Engineer: The target is a DUF4304 domain-containing protein from Hyphomicrobiales, possibly just one domain of it.

Target sequence: MVRELLASVVPCIRRTGFTGSFPHFRRIGVQSIDLLTFQFDRNGGGFLVEIARCPPDGVVTPWGERIGPNKVKAWDLNPTRRRRVVVRETGRVEDWFRFDQQSPHDLSLMLLGKLDAPDLWDGLGPFGQPNEQHRMLEHFREV

Starting binder, 79 residues: MKTKDELRDEIVERYARKYIGDDPHDIKWAKALFKILVDAKLPNAPEEELKKKLEELAEEFIKYMERLMQANGRLPKKA

Structure prediction before any mutation:
């Protein structure tokens, strides 16, 4: 599967401005950084894509770590601020792109179609600003 | 005998696996954020009440994470 993604999907995302090394990619813009990561099932046979968006200067983690624009990954944002690109949304492992069930080439074509969706990034940040932990604490101040 | 940190991490991990799943990165994030919340909300909790307060706060915190993850498309919305 990885060889197929490197041959078919990665060149396409690079043509749209993504840089980086598999499995982590970033597209640095004036107003934001788009983040894209391939995540493989720990038990094998499947993968998904996680996307996120952060400020152009990178992120500050809740524990105070600054991660710059050339090193930031989707995994450096809070899971509450990431979006998954999946085949379906049932909450099961069959939601992942299952290369134990479909050919890697067919999965790559399906993924490219989903990555080309005009609304894929709608409402997704940017997140990871220095005040993010304060928003969590504010929410629990009233509990 | 477990420390406050060990007990806190075990409790929040249990709720994370129940509501948001078994992703190691999500569990790592849940532990780190919950520590910040516990330090703010339970700085001086008596040892005899600590486990109960951690259980209640962990469930509330993980359900908060679950709602945001569903809103942003990281988890599916439940019917």

How does this minibinder sit?

Analyst: All structures and outcomes here are model predictions, untested by experiment. The binder uses its second and third helices and adjoining loops. Its W29 nestles among target P62, W63 and D76 through P79. Binder L33, I36, L37, F61 and Y64 cover a hydrophobic patch around target M136, L137 and F140. Binder M65, L68 and M69 surround target T80, and the tail follows the strand carrying target R83 and R84.

Engineer: Taking that as the incumbent, what do Y64N, N72R, G73F and P76Q do?

Analyst: The mutant scores below it, and the pose shifts. Binder N64 loses tyrosine's contact with target F140, and F73 loses glycine's backbone hydrogen bond to target R84. Binder R72 pairs with target E50 but sits near positive R82 and R84, while Q76 has no lasting contact. Any of these could contribute.

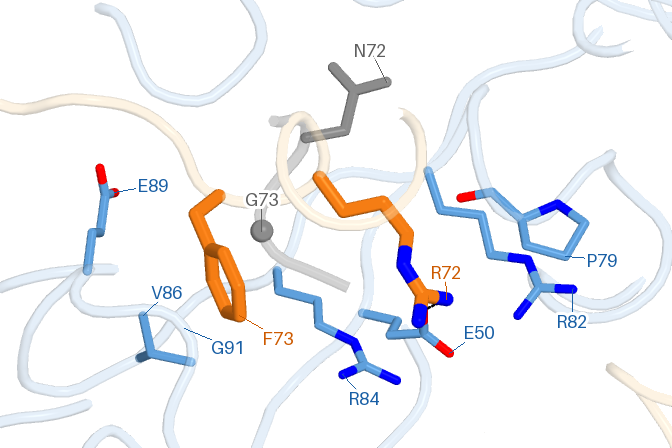
N72R and G73F near target E50, R82 and R84, with the old binder laid onto the new pose, old side chains gray, new ones orange and target residues blue. Throughout, dashed lines are the polar contacts of just the one model drawn; the text follows the consensus of the predictions, so the two can differ.

Engineer: What about H25M, Y64S, M65V and G73E?

Analyst: This mutant scores below the incumbent. Binder M25 leaves target W75, and the small S64 keeps F140 but loses M136 and H139. Binder V65 still meets target T80, and E73 keeps its backbone bond but brings negative charge near target E89. Lost packing and repulsion are both plausible costs.

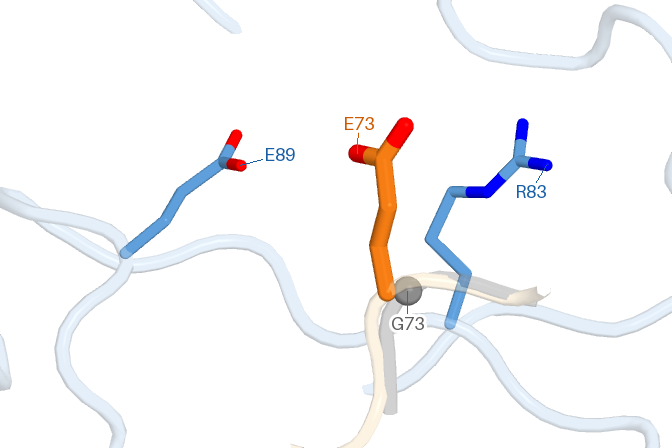
G73E with target R83 and E89.

Engineer: And I36H with N72M?

Analyst: The pair scores above the incumbent and replaces it. Binder H36 trades hydrophobic contacts for hydrogen bonds to target Q133 and the P62 backbone. Binder M72 gives up its hydrogen bonds to target T80 and R83 and rests against R83 instead. The exchanges run in opposite directions, and this mutant can't say which helps.

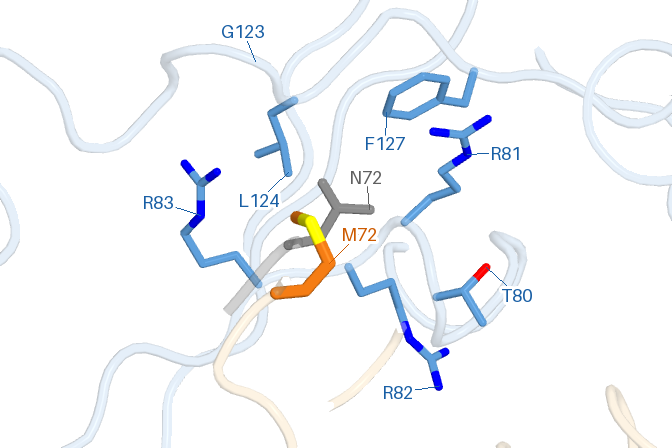
N72M among target T80 through R83, L124 and F127.

Engineer: How does M65T fare?

Analyst: It scores level with the incumbent, which stays. Methionine at this third-helix position lies against target T80, whereas the shorter threonine only grazes it, so that contact seems to contribute little.

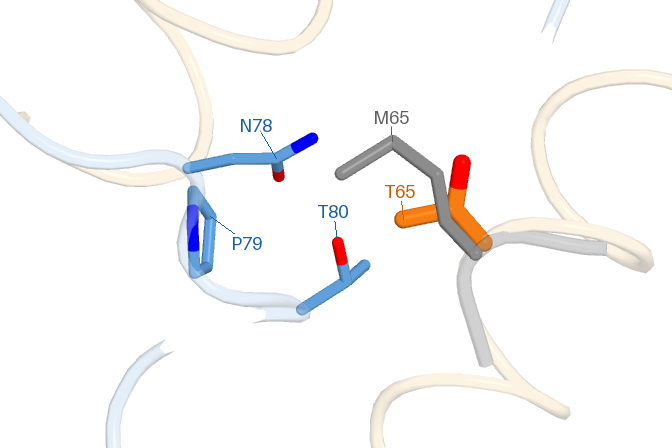
M65T beside target N78, P79 and T80.

Engineer: What comes of Y64R and L68Y?

Analyst: They score below the incumbent. Binder Y68 meets target T80 as leucine does, but R64 keeps only F140, losing M136 and H139. A flexible, charged chain may cover that helix less well than an aromatic ring, though neither mutation is isolated.

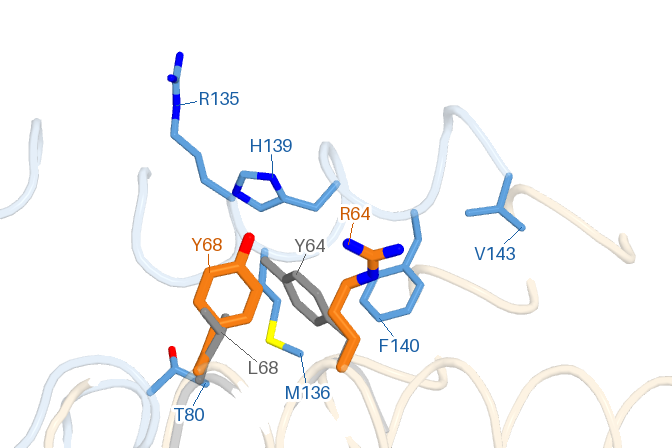
Y64R and L68Y with target T80, M136, H139 and F140.

Engineer: And L37Q alone?

Analyst: That scores below the incumbent. Leucine touches target M136 and F140, while glutamine keeps F140, drops M136 and hydrogen-bonds to the L137 backbone. Binder H36 also loses target Q133. One new bond apparently doesn't pay for putting a polar group on this greasy patch.

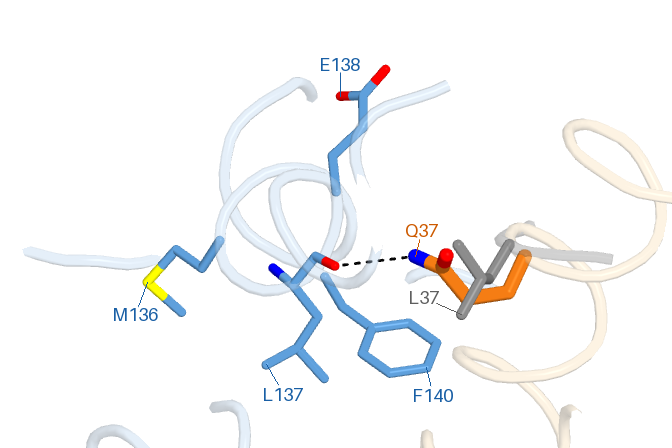
L37Q beside target M136, L137 and F140.

Engineer: Where do A45V, E56K, E60K and R74K land?

Analyst: The mutant scores above the incumbent, so all four carry forward. Binder positions 45 and 56 stay clear of the target, and K60 makes fuller contact with target V143. Binder K74 keeps arginine's salt bridge to target E50 and adds a backbone hydrogen bond to R84. Nearby, binder M72 settles against target T80, R81 and R82. The credit can't be divided from this mutant.

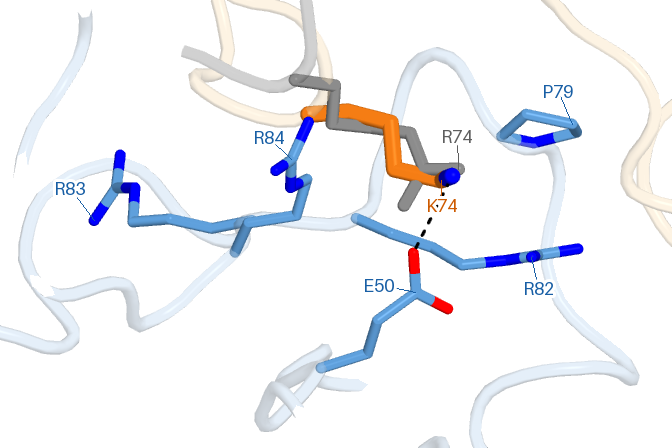
R74K with target E50, P79, R82 and R84.

Engineer: What happens with L33F and K41A?

Analyst: Together they score below the incumbent. Binder F33 swaps target P62 for Q133, M136 and L137, while A41 forfeits lysine's hydrogen bonds to the backbone of target F140, R141 and V143. Binder W29 also loses its bonds to target W75 and L77. The bulkier ring may unsettle it, or the truncation may be the cost.

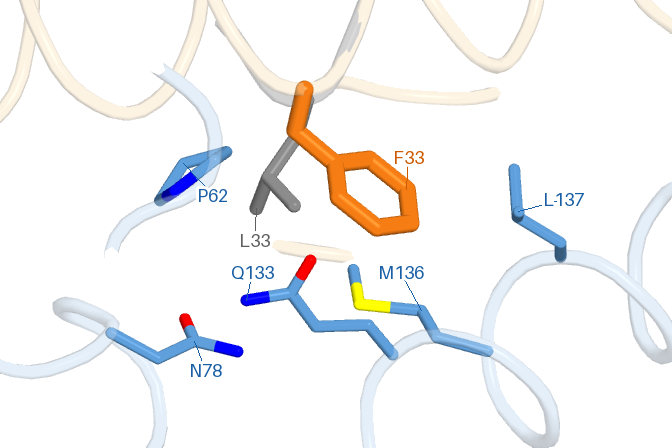
L33F among target P62, Q133, M136 and L137.

Engineer: What about the charge reversal D26K?

Analyst: It scores far below the incumbent. Aspartate, early in the second helix, forms a salt bridge with target R82. Lysine finds target E50 and Q39, but puts positive charge beside R82, and binder contacts with distant M136 and V143 weaken or vanish. Turning that attraction into repulsion probably outweighs the new partners.

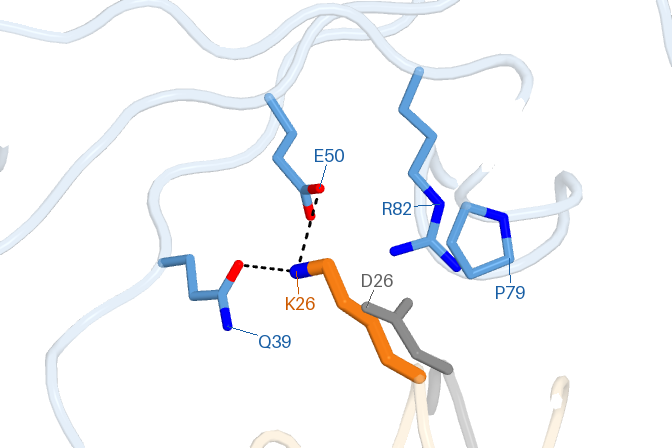
D26K with target Q39, E50, P79 and R82.

Engineer: And A32E, L37I, F61Y and P76Q?

Analyst: This set scores far below the incumbent, and the mutant can't be placed reliably on the target. In the incumbent, binder A32 fits against target P62 and W63, L37 and F61 against M136 and F140, and P76 against E89 and G91. Glutamate could be too large and charged for alanine's spot, but there are no trustworthy new contacts to settle it.

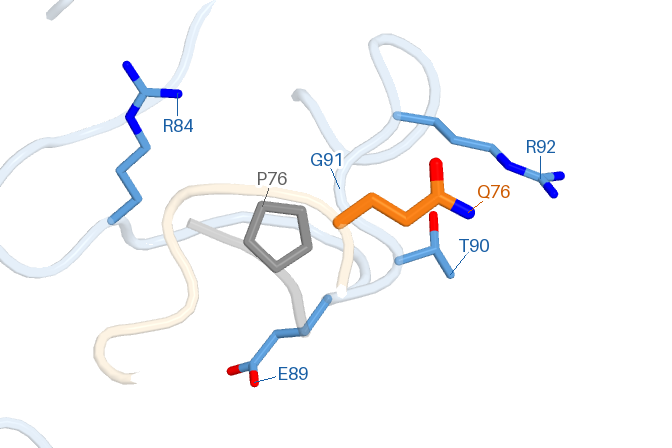
P76Q with target E89, T90 and G91.

Engineer: How do D26E, F61L, M69R and P76K compare?

Analyst: They score far below the incumbent. Binder E26 moves its salt bridge from target R82 to R84, so keeping the charge doesn't keep the partner. Binder L61 loses target M136, R69 loses P79 and approaches positive R84, and K76 only brushes E89. The damage may be cumulative.

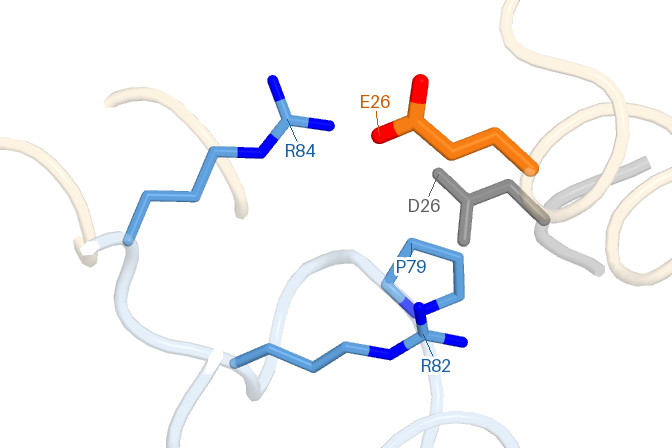
D26E with target P79, R82 and R84.

Engineer: What does the reversion H36I do?

Analyst: It scores above the incumbent and takes over. Histidine's hydrogen bonds to target P62 and Q133 go, and isoleucine lies against Q133, M136 and L137. Hydrophobic contact seems worth more here than those bonds. That suggests N72M drives the earlier paired gain, although the background now differs.

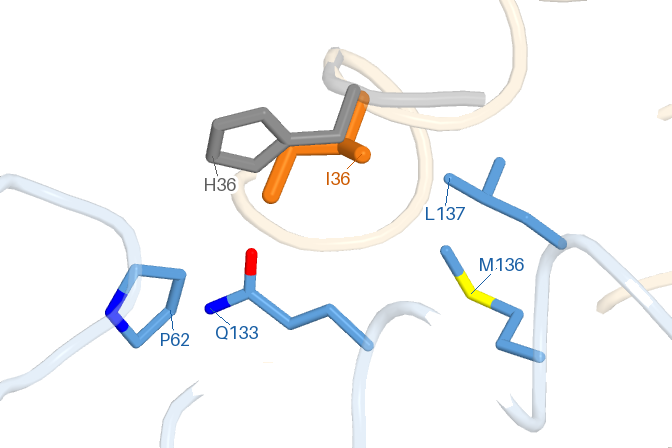
H36I among target P62, Q133, M136 and L137.

Engineer: What of W29L with L33M?

Analyst: The mutant scores far below the incumbent, with no dependable placement. In the incumbent, binder L33 touches target P62, while W29 contacts six target residues and hydrogen-bonds to the backbone of W75 and L77. Leucine has neither the broad ring nor its hydrogen-bond donor, so losing tryptophan is the likelier cause, though it isn't isolated.

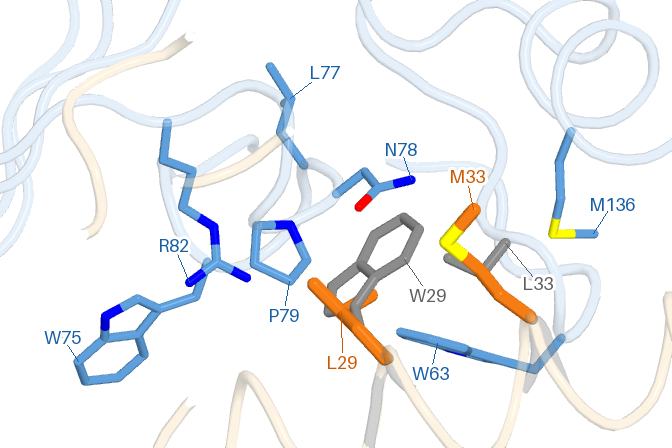
W29L and L33M, laid onto the earlier design's pose, with target W63, W75, L77, P79 and M136.

Engineer: And K74R with P76E?

Analyst: That combination scores far below the incumbent. Binder R74 retains the salt bridge to target E50, and E76 exchanges proline's contacts with E89 and G91 for a backbone bond to E89 and contact with T90. Binder M72 loses target T80, F127 and its backbone bond to R83, so the tail may be less well seated.

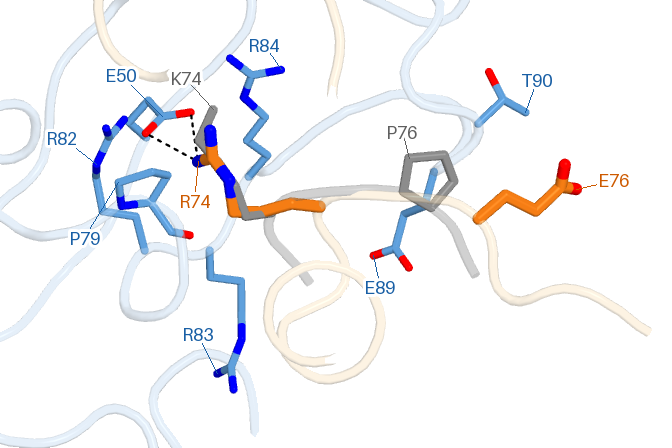
K74R and P76E with target E50, R82, R84, E89 and T90.

Engineer: How about L37F and K41E?

Analyst: These score above the incumbent, and both are kept. Leucine touches only target F140 at this stage, whereas F37 spans M136, L137 and F140. Binder E41 replaces lysine's bonds to the target backbone with a salt bridge to R141. Wider hydrophobic cover and a complementary charge could each help, even though binder I36 and F61 lose M136.

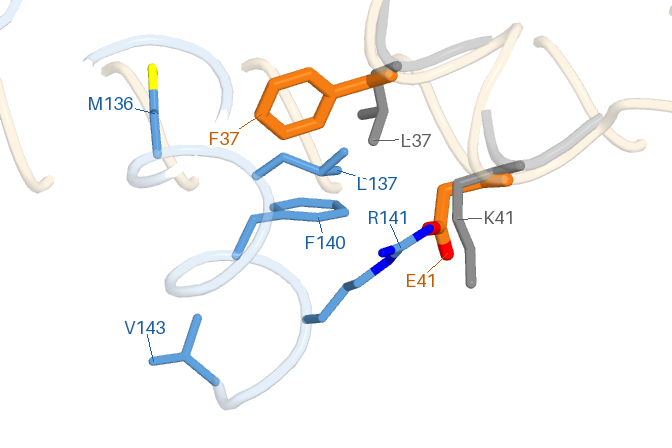
L37F and K41E with target M136, L137, F140 and R141.

Engineer: What does H25V do?

Analyst: It scores about even with the incumbent and isn't adopted. Valine rests against target W75 as histidine does, so this position doesn't appear to need a ring.

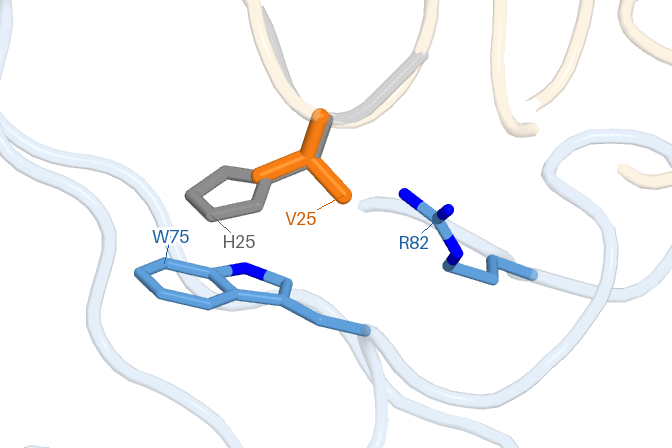
H25V with target W75 and R82.

Engineer: And E41M with K74R?

Analyst: The pair scores far below the incumbent. Binder M41 touches target L137 and F140 but gives up the R141 salt bridge. Binder R74 keeps target E50 but loses the backbone bond to R84, and M72 loses T80, R82 and L124. Both ends of the interface change, so either could be responsible.

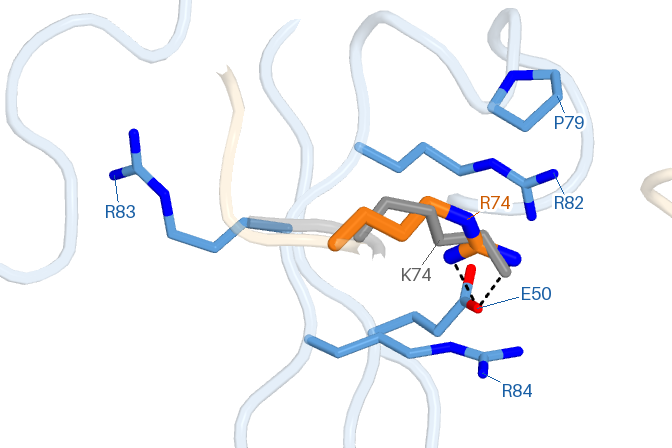
K74R with target E50, P79, R82 and R84.

Engineer: What about K74R by itself?

Analyst: Alone, it scores below the incumbent. The salt bridge to target E50 survives, but binder positions 73 and 74 both lose backbone bonds to R84. Binder M72 loses target T80, as it does with every K74R mutant, and a regained salt bridge from binder D23 to target R84 doesn't compensate. Arginine's bulkier head may fit less easily beside target R82 and R84. The steeper fall with E41M added suggests that glutamate matters too.

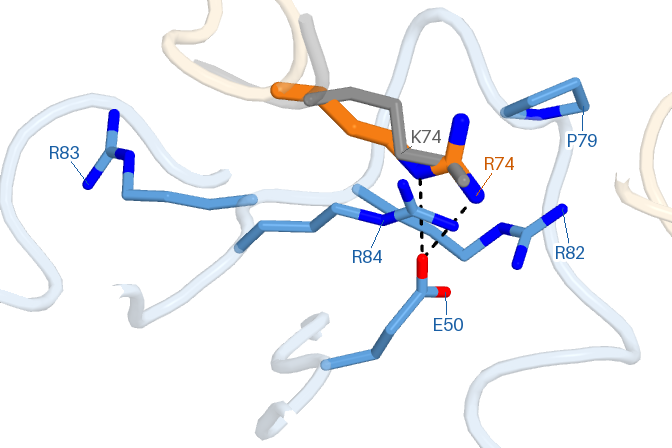
K74R on its own, with target E50, R82, R83 and R84.

Engineer: Which design is best overall?

Analyst: The incumbent carrying L37F, K41E, A45V, E56K, E60K, N72M and R74K. It scores far above the start, with a confidently predicted interface.

Final sequence: MKTKDELRDEIVERYARKYIGDDPHDIKWAKALFKIFVDAELPNVPEEELKKKLEKLAEKFIKYMERLMQAMGKLPKKA

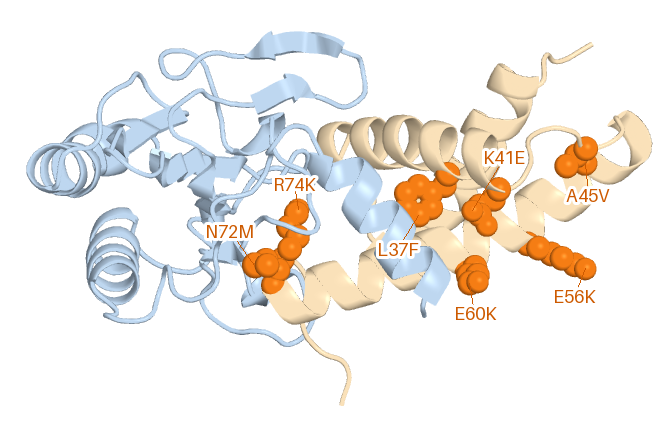
The whole final complex, with the target pale blue, the binder pale orange and side chains that differ from the start as orange spheres.

Engineer: So what does this target want from a binder?

Analyst: The predictions favor two hydrophobic footholds. One is binder W29, with a small A32, against target P62, W63 and the stretch from W75 to P79. The other covers target Q133 through F140, using binder L33, I36, F37 and Y64. Isoleucine beats histidine at 36, and leucine beats glutamine at 37. The case for W29, A32, L33, F37 and Y64 rests on contacts and combined mutations.

Around these, the predictions favor matched charges: binder D26 for target R82, E41 for R141, and K74 for E50. In the tail, binder M72 reaches target T80 through R82, L124 and F127, while G73 and K74 bond to the R84 backbone. Binder position 25 tolerates valine, and 65 tolerates threonine.

They disfavor lysine at 26, arginine at 74 and polar replacements at 36 or 37. Every mutant that replaces W29, Y64 or P76 also scores lower, though always with other mutations present. On this target, a new hydrogen bond or salt bridge is a poor reason to disturb a side chain that already fits.